Biochemist: Which surface of the Mycobacterium killer suppression protein does this nanobody cover? Both chains are numbered sequentially, without antibody numbering.

Target: MVGRDYLRGGSEQRGRFGGILIIVSFATPELRLLCEEPKVAKAKLGDDVARLLRARLADLRSADGLLDLPTGNPRIDGDSYLLDLGSSATMRWEPYGRSAKPAENGLLDWGRVNRVKLVQIDRNTR

Starting binder: EVQLVESGGGTVQPGGSLRLSCEVSGTGLIYPRWGWDRQAPGKQRELVATIYDDGRTNYADSVKGRFAISRDKDKNTVYLEMNNLKPEDTAVYYCDVIAIARSTGRIEKSWGQGTQVTVSS

Structural biologist: It covers target loops around Phe17, Leu67 and Gly111, plus a strand edge at Ile76. All structures and binding effects here are computed estimates, which only experiments could confirm.

Biochemist: The first round swaps Pro32→Leu/Arg102→Ser in the binder. The CDR1 proline rests on target Leu67, and the CDR3 arginine grazes target Leu107. Is binding predicted to strengthen or weaken?

Structural biologist: To strengthen, so both swaps stay; each round builds on, and is compared with, the best design so far. The pose shifts, with leucine still on target Leu67 and serine making no lasting contact. Leucine may suit that hydrophobic spot, though either swap could be responsible.

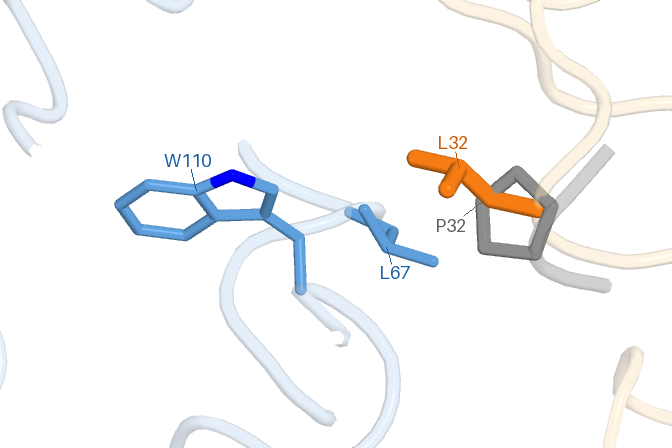
Pro32→Leu near target Leu67 and Trp110, with the old side chain gray, the new orange and target residues blue. Only one of the repeated predictions is pictured each time, with dashes for its possible hydrogen bonds; a bond that most other predictions lack is treated as absent in the text.

Biochemist: Does Arg33→Tyr/Ile100→Gly/Arg106→Ser reduce affinity? The originals respectively salt-bridge to target Asp68, lie against its Ile76 and hydrogen-bond to its Asn73.

Structural biologist: Yes, predicted affinity falls sharply. No reliable pose emerges, perhaps because three contacting side chains go at once.

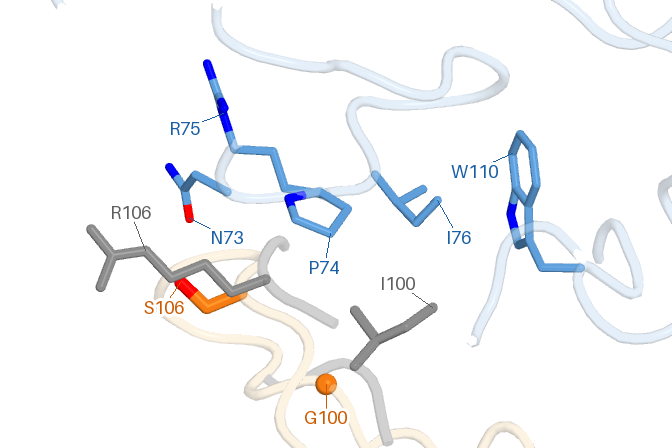
Arg106→Ser/Ile100→Gly laid onto the earlier pose, near target Asn73 and Ile76.

Biochemist: Which way, if any, would Asp54→Gln/Thr104→Gln move binding? The CDR2 aspartate pairs with target Arg112 but sits near its like-charged Asp109; the threonine brushes target Arg75.

Structural biologist: Downward, in the prediction. The pose shifts and both glutamines make only glancing contact. Losing the salt bridge may outweigh relieving the repulsion.

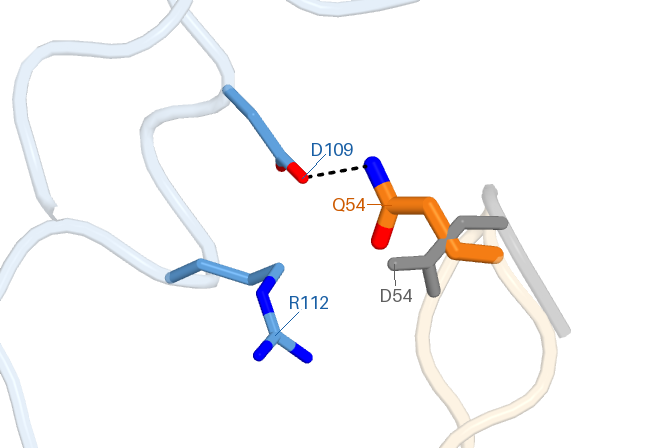
Asp54→Gln beside target Asp109 and Arg112.

Biochemist: In Leu32→Ile/Arg56→Trp, the leucine touches target Leu67, while the CDR2 arginine hydrogen-bonds to target Gly111's backbone and lies against target Arg112. Stronger or weaker?

Structural biologist: Predicted to be weaker. In a shifted pose, isoleucine keeps target Leu67 and tryptophan keeps target Arg112, but the hydrogen bond disappears, a plausible cost.

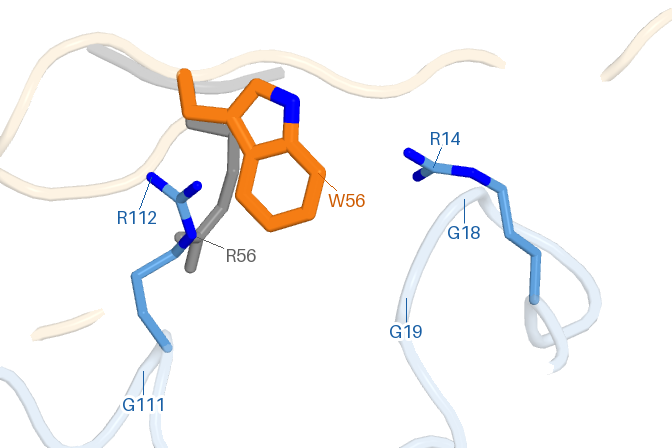
Arg56→Trp near target Gly111 and Arg112.

Biochemist: Does Arg33→Tyr/Tyr52→Ile lower affinity? The arginine pairs with target Asp68, and the CDR2 tyrosine covers target Gly111.

Structural biologist: Yes, modelled affinity drops steeply, with no dependable pose. The charge pair, the ring's broad packing surface or both may matter.

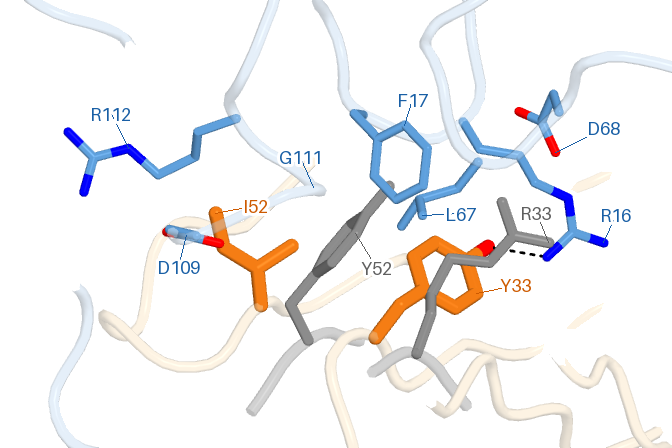
Arg33→Tyr/Tyr52→Ile near target Asp68 and Gly111.

Biochemist: Where would Thr104→Trp/Gly105→Gln/Ile107→Trp take binding? In CDR3, the threonine skims target Arg75, and the glycine and isoleucine form backbone hydrogen bonds with target Ile76 and Pro74. The isoleucine also nestles among target Leu67, Pro74, Ile76 and Tyr81.

Structural biologist: Far downward, by prediction. No pose is trustworthy; the added bulk probably keeps the two backbones apart.

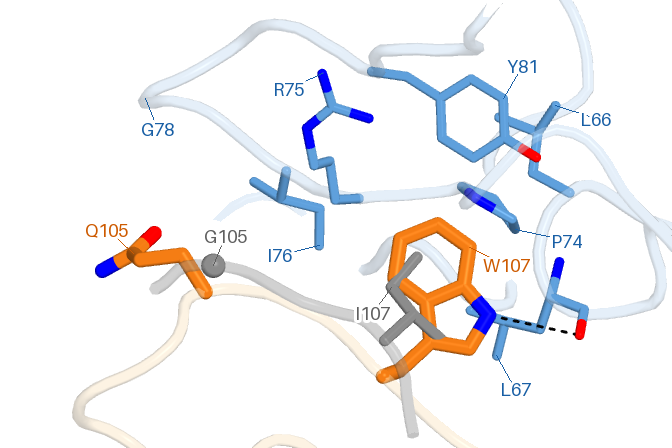
Ile107→Trp/Gly105→Gln near target Pro74, Ile76 and Tyr81.

Biochemist: Should Arg33→Asn/Asn58→Leu strengthen or weaken binding? It replaces the partner of target Asp68 and a CDR2 asparagine resting on target Phe17.

Structural biologist: It is predicted to weaken it greatly, leaving no convincing pose. Every variant lacking binder Arg33 fares this way, suggesting its salt bridge matters, though it never changes alone.

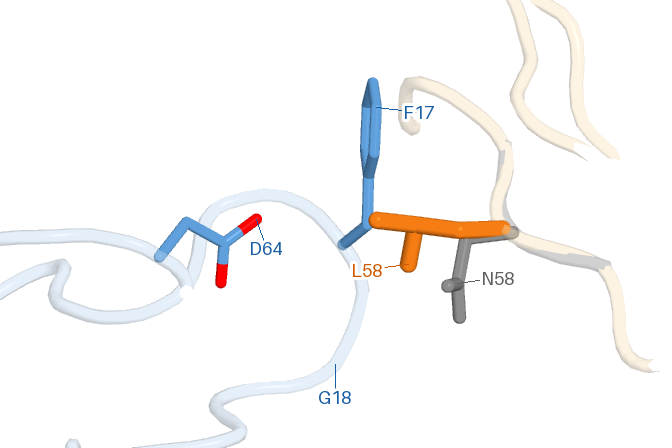
Asn58→Leu laid onto the earlier pose, near target Phe17 and Gly18.

Biochemist: Does Arg56→Lys/Tyr59→Phe/Arg106→Lys cost affinity? The arginines hydrogen-bond to target Gly111 and Asn73, and the tyrosine grazes target Phe17.

Structural biologist: No, computed affinity seems steady, and the swaps aren't kept. The pose shifts, phenylalanine still grazes its neighbor, and both hydrogen bonds go. Preserved charges and new packing elsewhere may compensate.

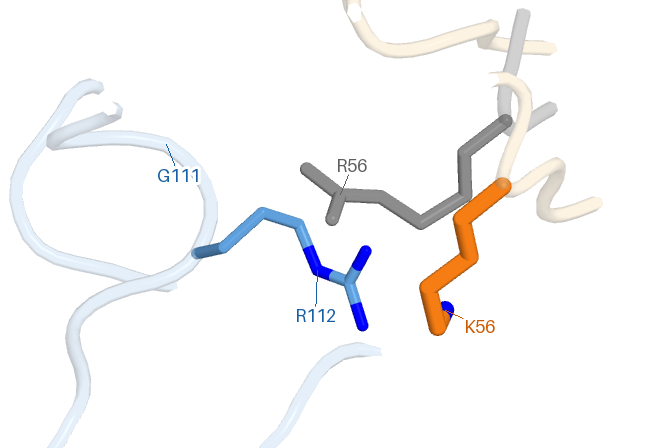
Arg56→Lys beside target Gly111 and Arg112.

Biochemist: In which direction would Trp34→Tyr/Thr57→Gln/Asn58→Gly move binding? Only the asparagine has a steady contact, with target Phe17.

Structural biologist: Upward, as modelled, and all three carry forward. The new tyrosine makes no steady contact, while glutamine and glycine just brush the target's Phe17 loop. But the pose shifts: binder Thr50 now hydrogen-bonds to that phenylalanine's backbone, and binder Tyr52 meets target Gly18 and Gly19. Glycine may make room for the loop, though its effect isn't isolated.

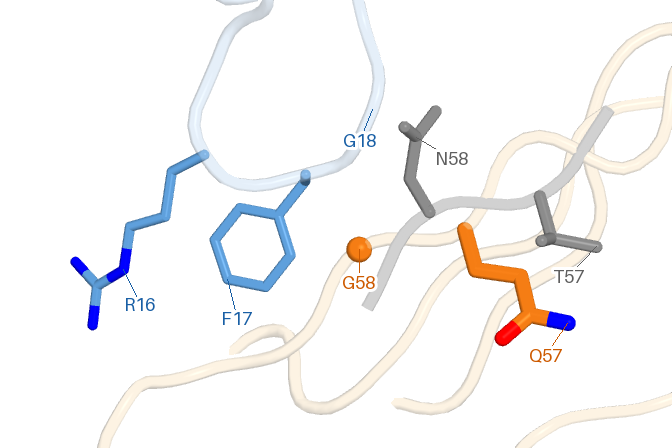
Asn58→Gly/Thr57→Gln beside target Arg16, Phe17 and Gly18.

Biochemist: Would Gly58→Gln/Gly105→Phe tighten or loosen binding? The first glycine skims target residues 16 to 18; the second bonds backbone to backbone with target Ile76.

Structural biologist: It is expected to loosen it greatly, and no reliable pose results. One or both sites probably lack room for a large side chain.

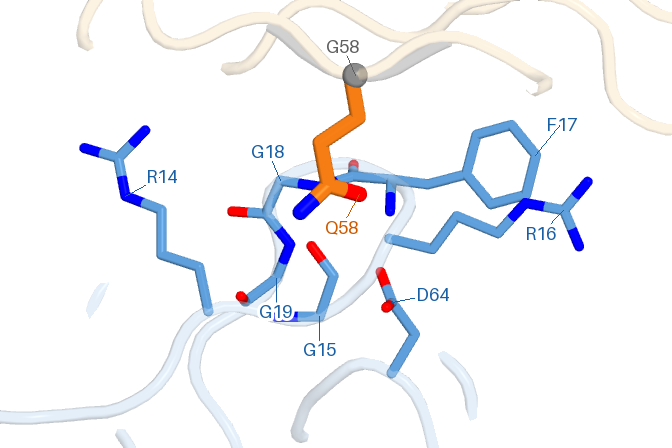
Gly58→Gln laid onto the earlier pose, near target Arg16, Phe17 and Gly18.

Biochemist: Does Tyr59→Ile/Ile107→Val reduce affinity? The tyrosine brushes target Arg16 and Phe17; the isoleucine sits among target Leu67, Pro74, Ile76 and Tyr81.

Structural biologist: Yes, predicted affinity decreases. Binder position 59 keeps its light contacts and valine keeps the backbone bond, but no longer reaches target Leu67 or Tyr81. One carbon shorter, it likely underfills this hydrophobic patch.

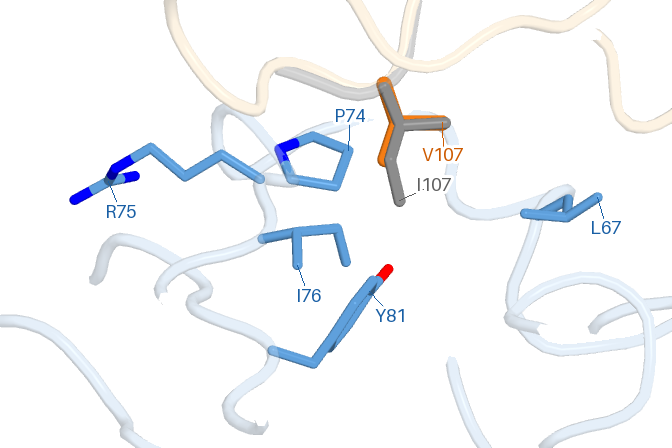
Ile107→Val among target Leu67, Pro74, Ile76 and Tyr81.

Biochemist: How would Asp54→Asn/Arg56→Tyr/Tyr59→Arg shift binding? The aspartate pairs with target Arg112, the arginine now bonds to the backbones of target Gly18 and Gly111, and the tyrosine grazes target Arg16 and Phe17.

Structural biologist: Downward, the prediction says. The replacements hydrogen-bond to target Asp109, Arg112 and Arg16 respectively, but apparently don't make up for the lost salt bridge and arginine's link between two target loops.

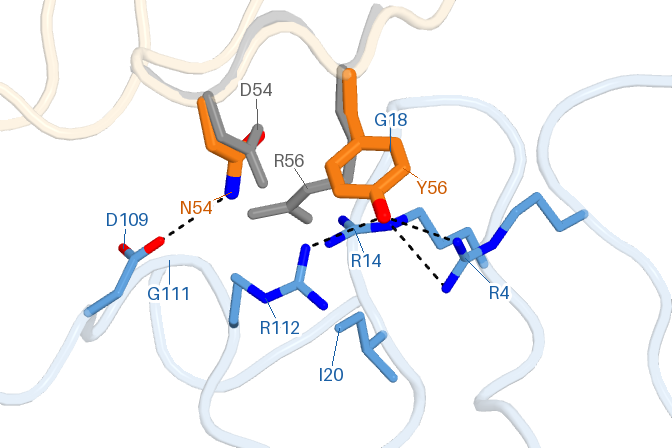
Arg56→Tyr/Asp54→Asn near target Arg14, Asp109 and Arg112.

Biochemist: Is Tyr52→Arg/Tyr59→Gln predicted to bind more strongly or weakly? The first ring lies against target Gly18, Gly19, Leu67 and Gly111; the second skims target Arg16 and Phe17.

Structural biologist: Far more weakly, as computed. Yet arginine gains salt bridges to target Asp64 and Asp68, plus hydrogen bonds to the target backbone, and glutamine keeps the light contacts. The contacts don't explain this; burying a charge in place of a ring may be costly.

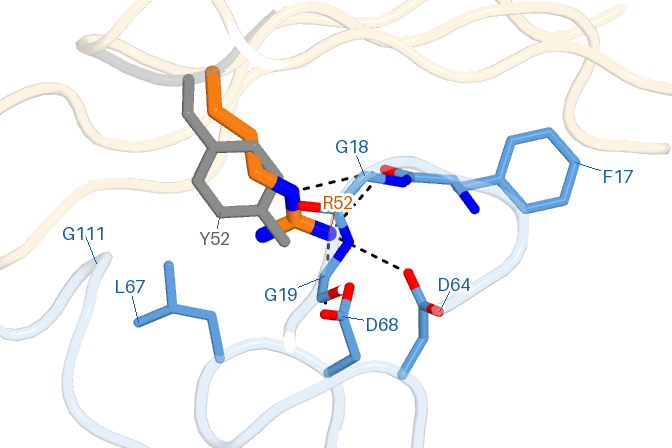
Tyr52→Arg near target Gly18, Asp64 and Asp68.

Biochemist: Does affinity fall with Thr50→Tyr/Gly105→Ser/Ile107→Gln? The threonine holds target Phe17, and the other two bond to the target backbone at Ile76 and Pro74.

Structural biologist: Yes, predicted affinity plunges, with no credible pose. Crowding, or a polar glutamine on the hydrophobic patch, could be responsible.

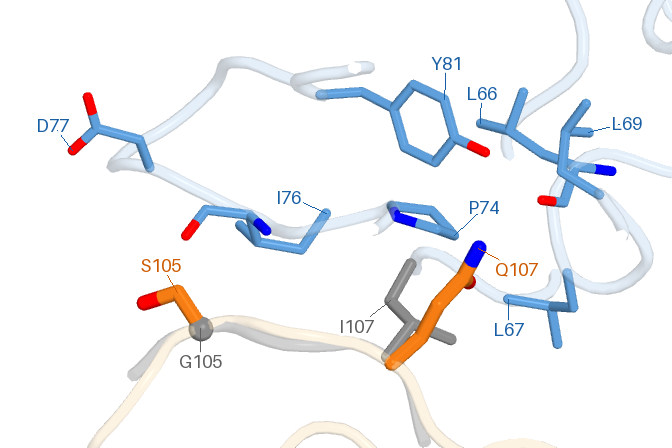
Ile107→Gln/Gly105→Ser laid onto the earlier pose, near target Pro74, Ile76 and Tyr81.

Biochemist: Which way would Ile30→Arg/Asp53→Leu move binding? Neither original, in CDR1 or CDR2, touches the target steadily.

Structural biologist: Upward, in the prediction, so both are kept. Arginine lies against target Leu107 and hydrogen-bonds to target Leu108's backbone, while leucine meets target Asp109. Binder Leu32 gains target Trp110, although binder Asp54 loses its salt bridge and binder Tyr52 some packing. Wider coverage of this loop, with less negative charge nearby, may explain the gain.

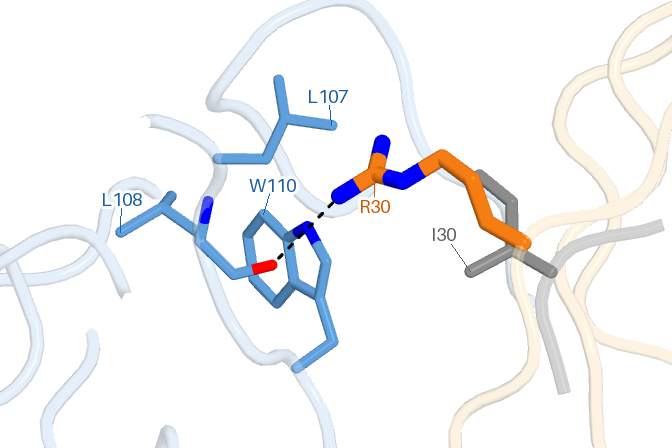
Ile30→Arg beside target Leu107, Leu108 and Trp110.

Biochemist: Which design is best overall?

Structural biologist: The one carrying Ile30→Arg/Pro32→Leu/Trp34→Tyr/Asp53→Leu/Thr57→Gln/Asn58→Gly/Arg102→Ser. Its interface is confidently modelled, and it is predicted to bind far better than the starting binder.

Its sequence: EVQLVESGGGTVQPGGSLRLSCEVSGTGLRYLRYGWDRQAPGKQRELVATIYLDGRQGYADSVKGRFAISRDKDKNTVYLEMNNLKPEDTAVYYCDVIAIASSTGRIEKSWGQGTQVTVSS

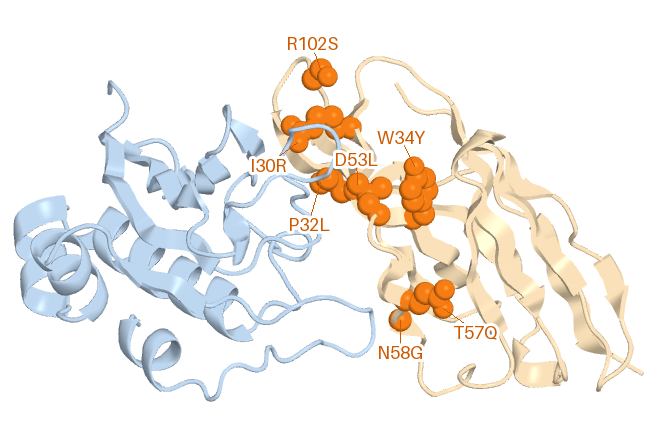
The final complex, with the target pale blue, the binder pale orange and side chains that differ from the start as orange spheres.

Biochemist: So what does this target want from a binder?

Structural biologist: The predictions favor a CDR3 bonded backbone to backbone with target Pro74 and Ile76, using tiny Gly105 and hydrophobic Ile107 on the binder. In CDR2, they favor Thr50, aromatic Tyr52 and small Gly58 against the target's Phe17 loop, with a long, positive side chain at binder position 56. Binder Arg30, Leu32 and Leu53 extend the interface along target residues 107 to 110.

They disfavor replacing binder Arg33 or Tyr52, adding bulk at 58 or 105, and making 107 shorter, much larger or polar. Since the swaps always come in groups, each preference remains an inference.